Target, a winged helix DNA-binding domain-containing protein from Thermofilum: MHKTNDVAYLLRNLNSELFNSKRFMIVSLLYIFGKMKLSELRKILDLSWGDLDTHIKKLVEQGYVELWKEPGEKKVLETVAYLTEKGRQEYEKLYDVLRAISSQIETK

Starting binder, a nanobody (VHH): QVQLVESGGGLVQPRGSLRLSCAASGFTFSSVAMSWYRQAPGKEREMVSTINKEGNLTNYSDSVKGRFTISRDNAKNTVYLHMNSLKPEDTAVYYCNARIPGEDPWGQGTQVTVSS

Folding the sequences together gives this model.
Amino acid sequence: MHKTNDVAYLLRNLNSELFNSKRFMIVSLLYIFGKMKLSELRKILDLSWGDLDTHIKKLVEQGYVELWKEPGEKKVLETVAYLTEKGRQEYEKLYDVLRAISSQIETK
Amino acid sequence: QVQLVESGGGLVQPRGSLRLSCAASGFTFSSVAMSWYRQAPGKEREMVSTINKEGNLTNYSDSVKGRFTISRDNAKNTVYLHMNSLKPEDTAVYYCNARIPGEDPWGQGTQVTVSS
Repeated sequence: MHKTNDVAYLLRNLNSELFNSKRFMIVSLLYIFGKMKLSELRKILDLSWGDLDTHIKKLVEQGYVELWKEPGEKKVLETVAYLTEKGRQEYEKLYDVLRAISSQIETK
Repeated sequence: QVQLVESGGGLVQPRGSLRLSCAASGFTFSSVAMSWYRQAPGKEREMVSTINKEGNLTNYSDSVKGRFTISRDNAKNTVYLHMNSLKPEDTAVYYCNARIPGEDPWGQGTQVTVSS
């Protein structure tokens, strides 16, 4: 088995769907804060609705995010994003790879 | 039953400070993120700040960044909002919210009034 310090192995284990800047930010917010309304994600990340929609659809297609309709203020339904168990596990794997790579920055 | 009870509001002069509290019960407080929202008369409720379950990562709306601090005490099942440098624009009813899957619980809120 290769050790976790094998650079080629670490790079091959980067999840390319999650290692997209916008999708990484979306998943990070969901991981840190739990479920979030799409309107909240859009405001926090300063995204257009089109950009948010594009990246959310890709995350749903990969099984990393689920969308639910939940009552908001005044009983208006709002779309709420959840990180799935699969999404959580893949995010943690990506974090582990990034942590392994970033240890090189701390050493001079 | 999930219960959220906000307190600590009141009338304050501009550039004053207040500390809001939200006592939570009926769920595992330490397992969910908590948020503060506010609603001014005639406006939609807006998110002010969010804190993760561990209490070490936070987010703030641009309008309050640098002035407000969210914190939590998981031993007391309480989330706080420390508000400094208050402005008349901060006048609103403040609500806490627990990010419980499948639920959207709200309390009655606490009124904050910053005199102009």

The site combined a hydrophobic patch on the target's helices (I32, F33 and I44) with the acidic E40, a loop from G34 to K37, and strands carrying W68, E70, P71, E73 and Y82. In the starting nanobody, numbered sequentially rather than by an antibody scheme, A33 of CDR1, several CDR2 residues and framework M47 covered the patch. CDR3 ran along the loop to Y82, while framework Y37 hydrogen-bonded to target E40, and Q39 and R45 to target E73. All structures and binding outcomes here were computed, and none was measured.

## Position 59 in CDR2

The first variant changed N to Y at position 59, and computed binding went up. Both side chains lay against target F33 and I44, but an aromatic ring probably covered this nonpolar surface better than a small polar amide. Binder M47 also came to rest against target E40. This variant became the parent sequence.

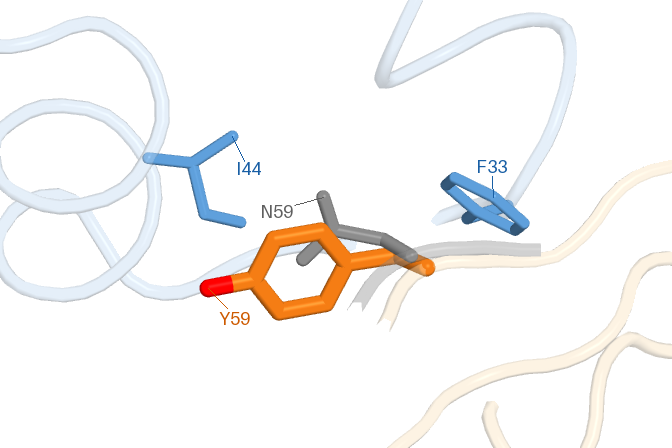
N to Y at position 59 beside target F33 and I44, with the old side chain gray, the new one orange and target residues blue, as in all the close-ups. In every panel, a dashed line is a polar contact in that particular model; the description keeps to bonds found in a majority of the models.

## Positions 33 and 50

With A to Q at position 33 and T to V at position 50, computed binding dropped sharply. Both original residues had touched target F33, and the variant could not be placed reliably on the target. A long polar glutamine may not have fitted where alanine sat, though this pair could not separate the mutations.

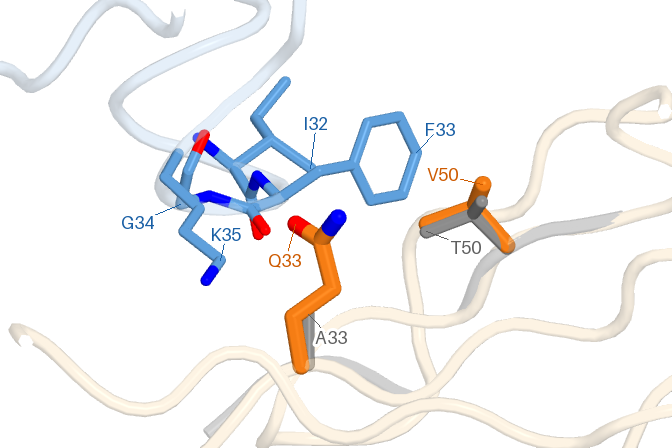
A to Q at position 33 and T to V at position 50, laid onto the parent's pose near target I32, F33, G34 and K35.

## Positions 58 and 102

Changing T to W at position 58 and G to K at position 102 raised computed binding. Position 58 only grazed target F33 either way. In CDR3, G102 had offered a backbone hydrogen bond to target Y82, whereas lysine laid its long chain against W68 and Y82 and formed a salt bridge with E66. That made K102 the likelier contributor, although it was not tested alone. Both mutations were carried forward.

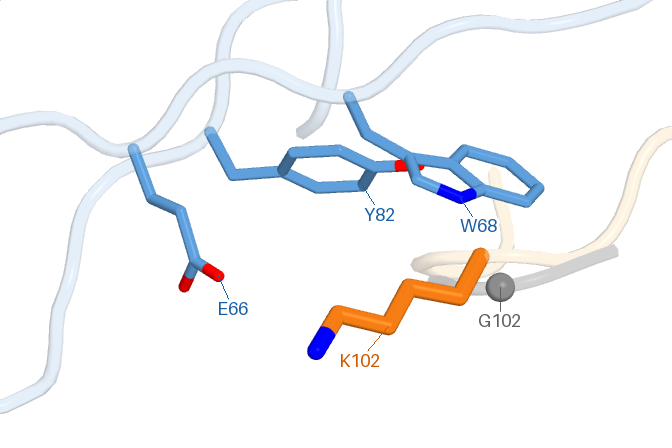
G to K at position 102 with target E66, W68 and Y82.

## Positions 59 and 104

Computed binding fell steeply with Y to R at position 59 and D to W at position 104. R59 still touched target F33 and I44 and added a salt bridge to E40, but binder Y37 and M47 lost their contacts with that glutamate. W104 removed a like-charge pairing with target E70 and lay against K35, E70 and V80. These apparent gains may have been outweighed by placing a charge on the hydrophobic patch and disturbing the framework's hold on E40.

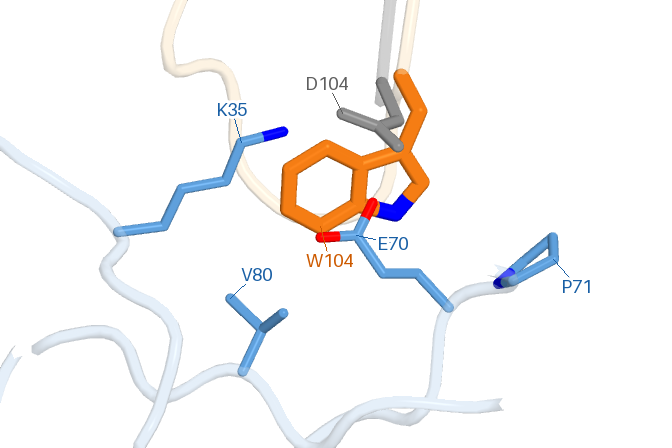
D to W at position 104 with target K35, E70, P71 and V80.

## Position 50 in CDR2

On its own, T to V at position 50 left computed binding about level. Valine, similar in shape to threonine, kept the contact with target F33, while binder Y37 lost its packing against E40. The parent sequence was retained. The result pointed to Q33 as the likelier problem in the earlier pair.

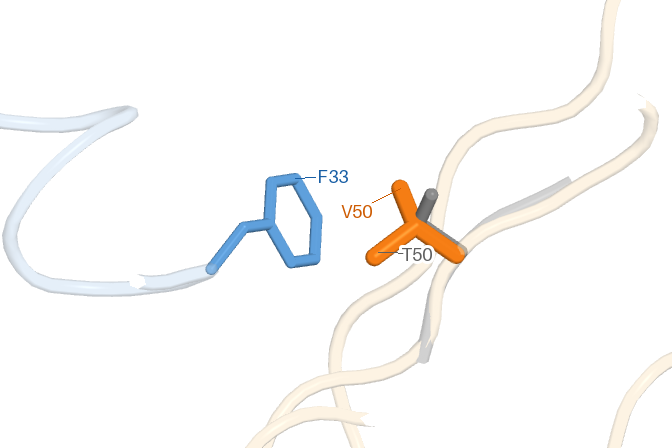
T to V at position 50 beside target F33.

## Positions 33, 51, 52 and 99

This variant combined A to V at position 33, I to R at 51, N to L at 52 and R to V at 99, and computed binding went far down. No dependable pose emerged. In the parent sequence, R99 had hydrogen-bonded to the backbone of target F33 and K35 and paired with E40, which a valine side chain could not do. Extra bulk at binder positions 33 and 52, next to target F33, may also have mattered, as may the new charge at 51.

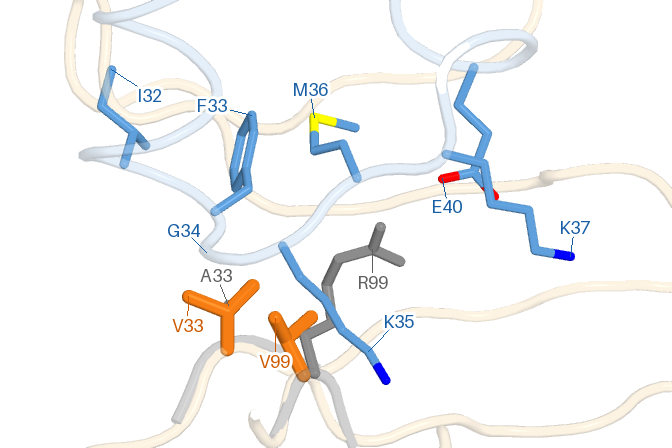
R to V at position 99 and A to V at position 33, laid onto the parent's pose near target I32 to K37 and E40.

## Another residue at position 50

Computed binding rose with T to A at position 50. Alanine still touched target F33, and binder R99 now packed against that ring too, although N52 lost contact with it and M47 with E40. Since valine had made no real difference, the benefit probably came from a smaller side chain leaving room around F33, rather than from removing the hydroxyl. A50 joined the parent sequence.

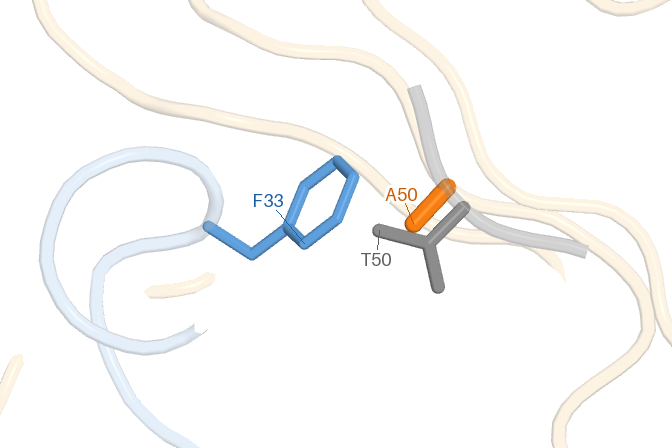
T to A at position 50 beside target F33.

## Positions 57, 97, 99 and 104

The mutations L to R at position 57, N to Y at 97, R to P at 99 and D to K at 104 sent computed binding sharply down. The model found no convincing arrangement for the complex. Proline could not supply arginine's hydrogen bonds or salt bridge, and R57 put a charge where leucine had covered target I32. Either could have contributed, and any benefit from reversing the charge near target E70 could not be seen.

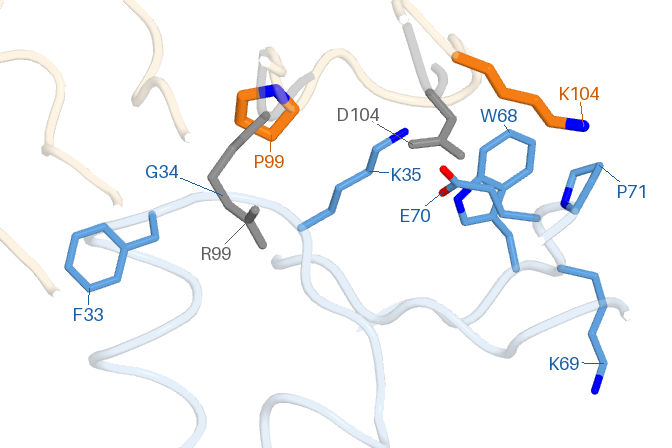
R to P at position 99 and D to K at position 104, with target F33 to K35 and W68 to P71.

## Position 103 in CDR3

Replacing E with W at position 103 made no clear difference to computed binding. Both residues hydrogen-bonded to target K35 through the backbone, a contact that needs no particular side chain, and the indole found no steady partner. Binder D104 gained a salt bridge to K35 without evident benefit. The mutation was not kept.

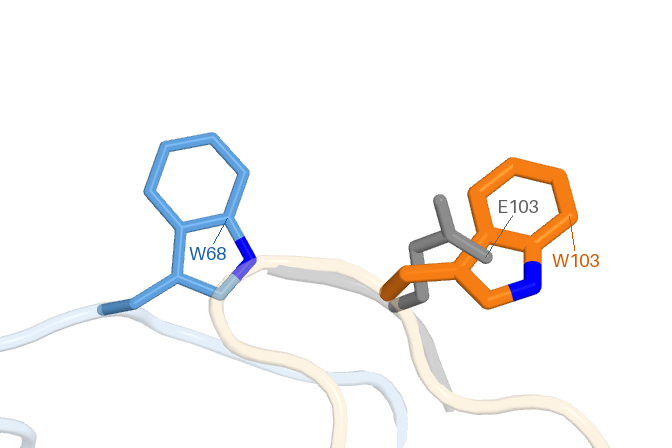
E to W at position 103 with target W68.

## Positions 51, 59, 100 and 101

Computed binding went down for a variant with I to V at position 51, Y to F at 59, I to N at 100 and P to E at 101. The CDR2 mutations preserved their contacts, but CDR3 rearranged. Positions 100 and 103 lost their backbone hydrogen bonds to target K35, with E101 bonding there instead, and the proline's packing on Y82 disappeared. Binder K102 traded a hydrogen bond to Y82 for a salt bridge to E66. The shifted loop was a plausible cause, though no mutation was isolated.

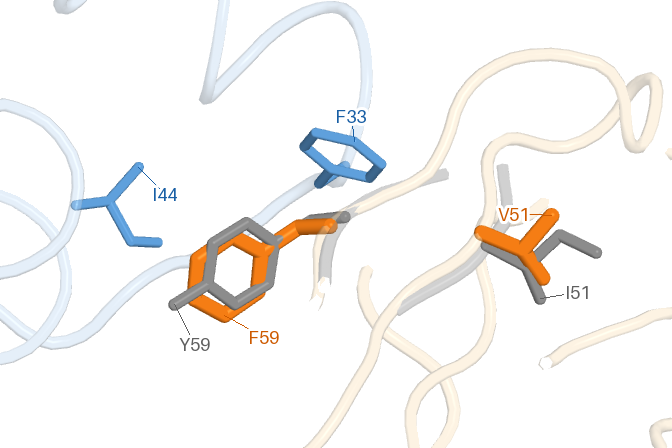
Y to F at position 59 and I to V at position 51, with target F33 and I44.

## Positions 59 and 100 to 102

Next came Y to I at position 59, I to W at 100, P to Y at 101 and K to M at 102, which lowered computed binding greatly. I59 touched target L29 as well as F33 and I44. W100 rested on G34, and the backbone bonds to K35 moved from binder positions 100 and 103 to 101 and 102. Those last two residues both lost Y82, although M102 kept W68. Added hydrophobic bulk apparently did not make up for the altered loop fit.

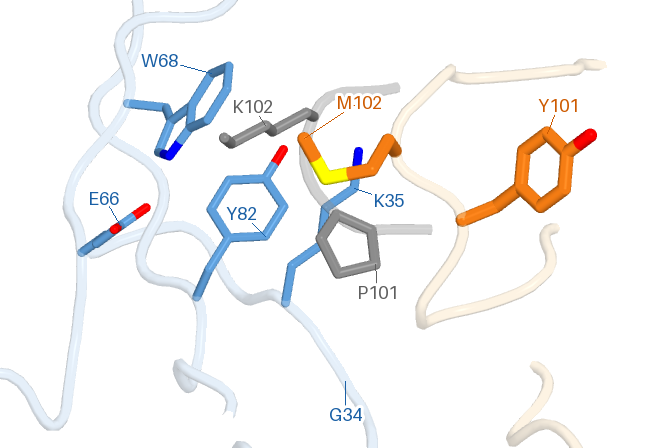
K to M at position 102 and P to Y at position 101, with target G34, K35, E66, W68 and Y82.

## Positions 58, 59, 102 and 103

A large fall in computed binding followed W to T at position 58, Y to N at 59, K to R at 102 and E to Y at 103. R102 stayed against target W68 and Y82, exchanging the Y82 hydrogen bond for a salt bridge to E66, and Y103 kept the backbone bond to K35. On the hydrophobic patch, N59 no longer reached I44 and binder R99 came off F33. Poorer coverage there seemed the likeliest explanation.

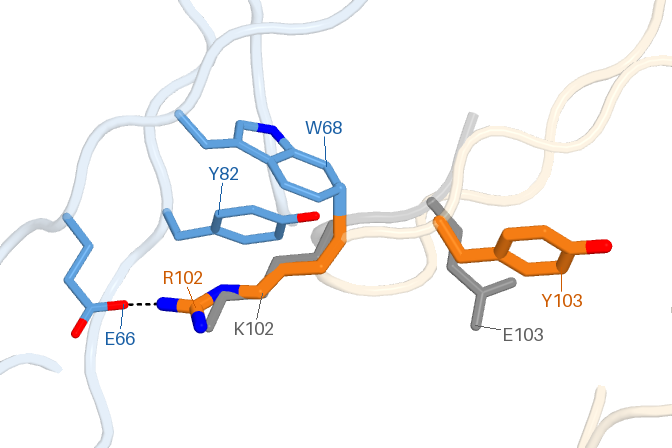
K to R at position 102 and E to Y at position 103, with target E66, W68 and Y82.

## Position 99 in CDR3

The single mutation R to K at position 99 reduced computed binding. Arginine had bonded to the backbone of target F33 and K35, packed against both and formed a salt bridge with E40. Lysine merely brushed that region, and binder D104 also left target E70. Positive charge alone was therefore insufficient. The longer, flat guanidinium group was probably needed to reach the backbone and the glutamate together.

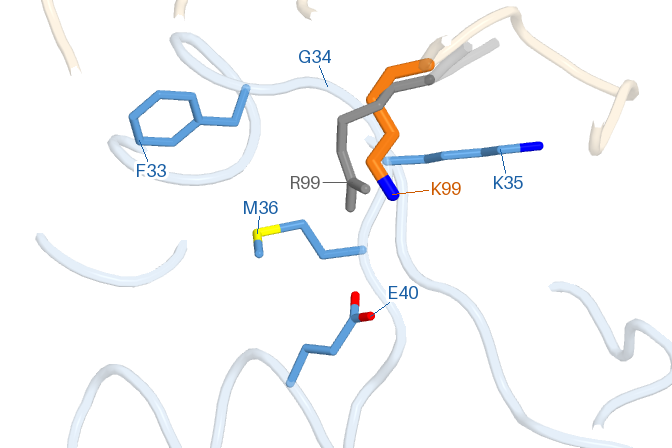
R to K at position 99 with target F33, G34, K35, M36 and E40.

## Positions 52, 57, 59 and 100

Together, N to S at position 52, L to F at 57, Y to T at 59 and I to V at 100 brought computed binding down. F57 maintained the contact with target I32, and V100 the backbone bond to K35. The shorter S52, however, only skimmed I32, and T59 touched F33 without reaching I44. The smaller CDR2 side chains probably left the patch less well covered.

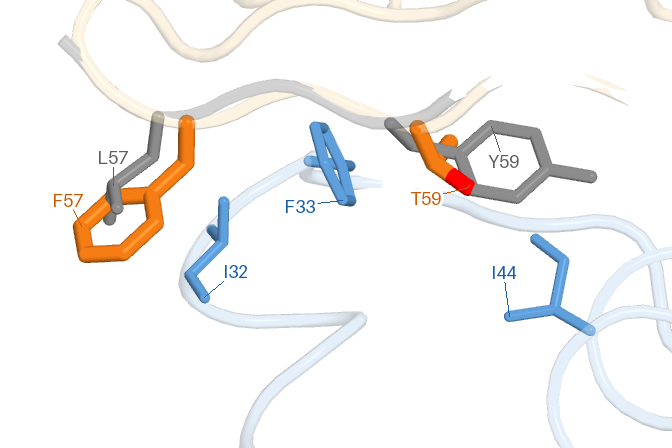
Y to T at position 59 and L to F at position 57, with target I32, F33 and I44.

## Positions 50, 51, 59 and 99

Computed binding was much lower with A to L at position 50, I to T at 51, Y to F at 59 and R to P at 99. P99 touched only target G34, giving up arginine's polar network, and binder K102 lost Y82. L50 contacted target F33 while F59 retained only I44. Because F59 had reached both when position 50 was alanine, leucine may have crowded it out, adding to the likely cost of losing R99.

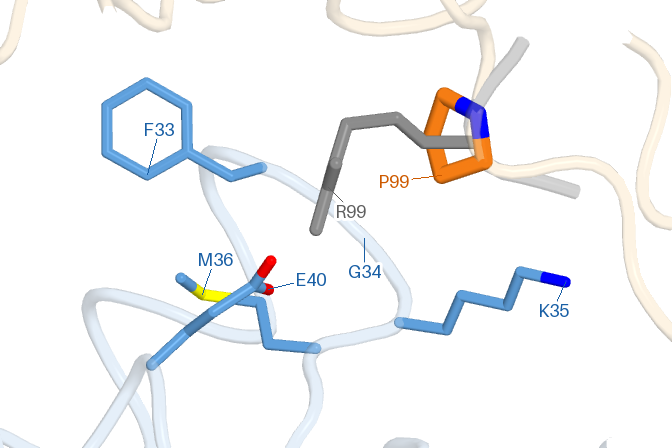
R to P at position 99 with target F33, G34, K35, M36 and E40.

## Positions 32, 100, 103 and 104

With V to T at position 32, I to R at 100, E to W at 103 and D to Q at 104, computed binding went up. Binder position 32 made no steady contact before or after, and R100 kept the backbone bond to target K35. W103 gave up its own bond to K35 and settled against E70 and P71, while Q104 removed the negative charge near E70 and lost contact. Binder P101 gained W68 and a backbone bond to K35 as K102 withdrew from the strands.

W103 alone had been neutral, so the gain presumably depended on its companions, perhaps through less repulsion from E70 and a resettled loop. All four mutations entered the parent sequence.

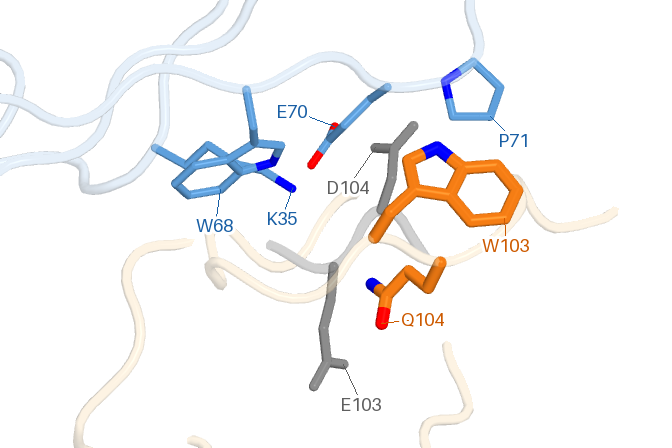
E to W at position 103 and D to Q at position 104, with target K35, W68, E70 and P71.

## Positions 33, 58, 102 and 103

The combination of A to S at position 33, W to Y at 58, K to Y at 102 and W to F at 103 cut computed binding severely. S33 kept target F33 and added a hydrogen bond to the I32 backbone, Y58 remained peripheral, and F103 still lay on E70 and P71. A backbone bond to K35 passed from binder P101 to Y102. These modest contact changes did not explain so large a drop.

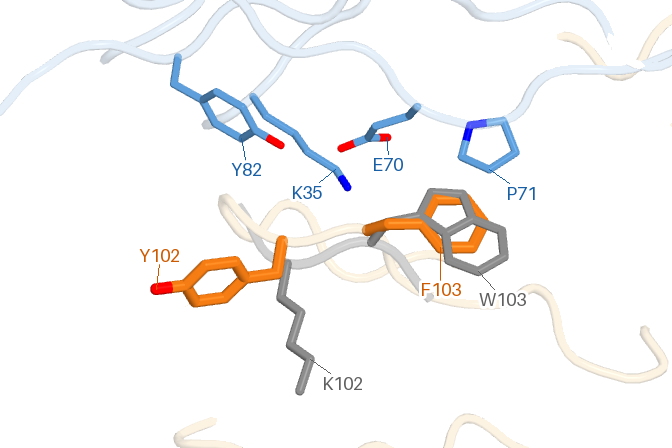
W to F at position 103 and K to Y at position 102, with target K35, E70, P71 and Y82.

## Position 33 in CDR1

Changing only A to D at position 33 drove computed binding far down. Alanine's methyl group had sat against target F33, and with aspartate the binder had no reliable pose. Burying a larger, charged group beside that ring was probably costly. This agreed with the falls in variants carrying Q, V or S here, although those had other mutations too.

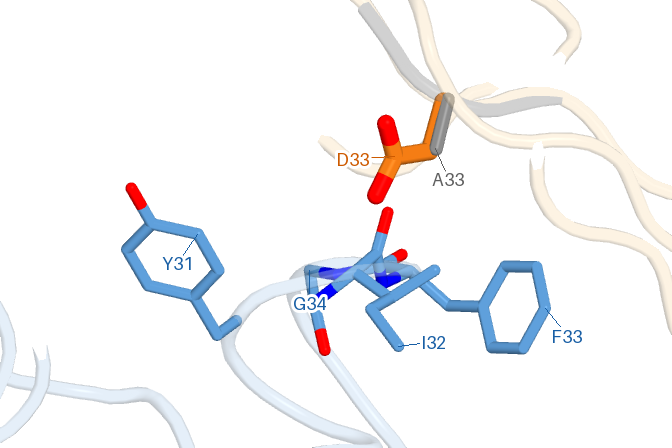
A to D at position 33, laid onto the parent's pose near target Y31, I32, F33 and G34.

## Position 59 revisited

Returning Y to N at position 59 produced a large decline in computed binding. Asparagine still touched target F33 and I44, and the only contact lost was between binder P101 and target W68. As in the first variant, what seemed to matter was how fully the side chain covered the patch, beyond simply reaching it.

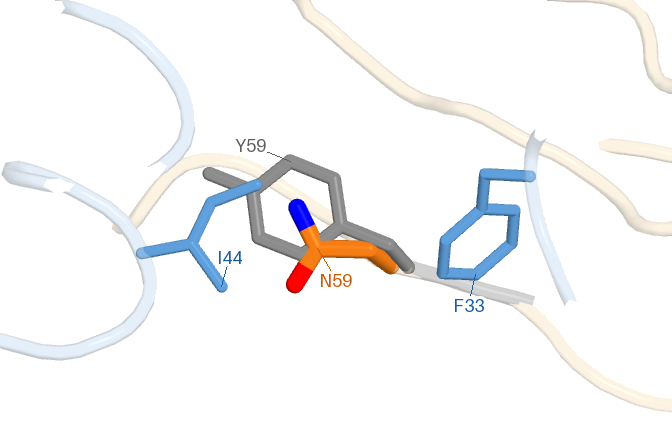
Y to N at position 59 beside target F33 and I44.

## What the predictions favored

The best design overall came from the variant at positions 32, 100, 103 and 104. It carried T32, A50, W58, Y59, R100, K102, W103 and Q104, with a confidently predicted interface and computed binding far above the start.

Final sequence: QVQLVESGGGLVQPRGSLRLSCAASGFTFSSTAMSWYRQAPGKEREMVSAINKEGNLWYYSDSVKGRFTISRDNAKNTVYLHMNSLKPEDTAVYYCNARRPKWQPWGQGTQVTVSS

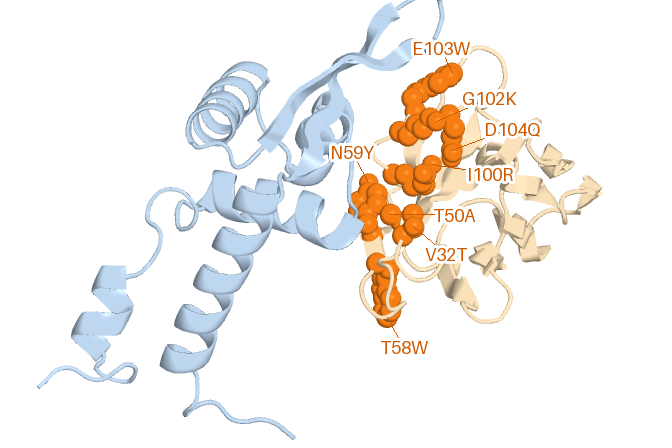
The whole final complex, with the target pale blue, the binder pale orange and side chains that differ from the start as orange spheres.

Around target I32, F33 and I44, the predictions favored small side chains at binder positions 33 and 50, ideally alanine, and a broad aromatic at 59, with tyrosine the best supported. N52 and L57 covered I32. Arginine at 99 linked the target's backbone to E40, and even lysine fell short. Framework Y37 and M47 also met E40, while Q39 and R45 held E73.

In the rest of CDR3, the favored arrangement had backbone bonds from positions 100 and 101 to target K35, P101 against W68 and Y82, and W103 on E70 and P71 beside an uncharged residue at 104, though this evidence came from combined mutations. The predictions argued against charge or added bulk at 33, a small polar residue at 59 and any tested replacement of R99. Variants that replaced P101 also scored lower, and extra salt bridges did not reliably compensate for a disturbed fit.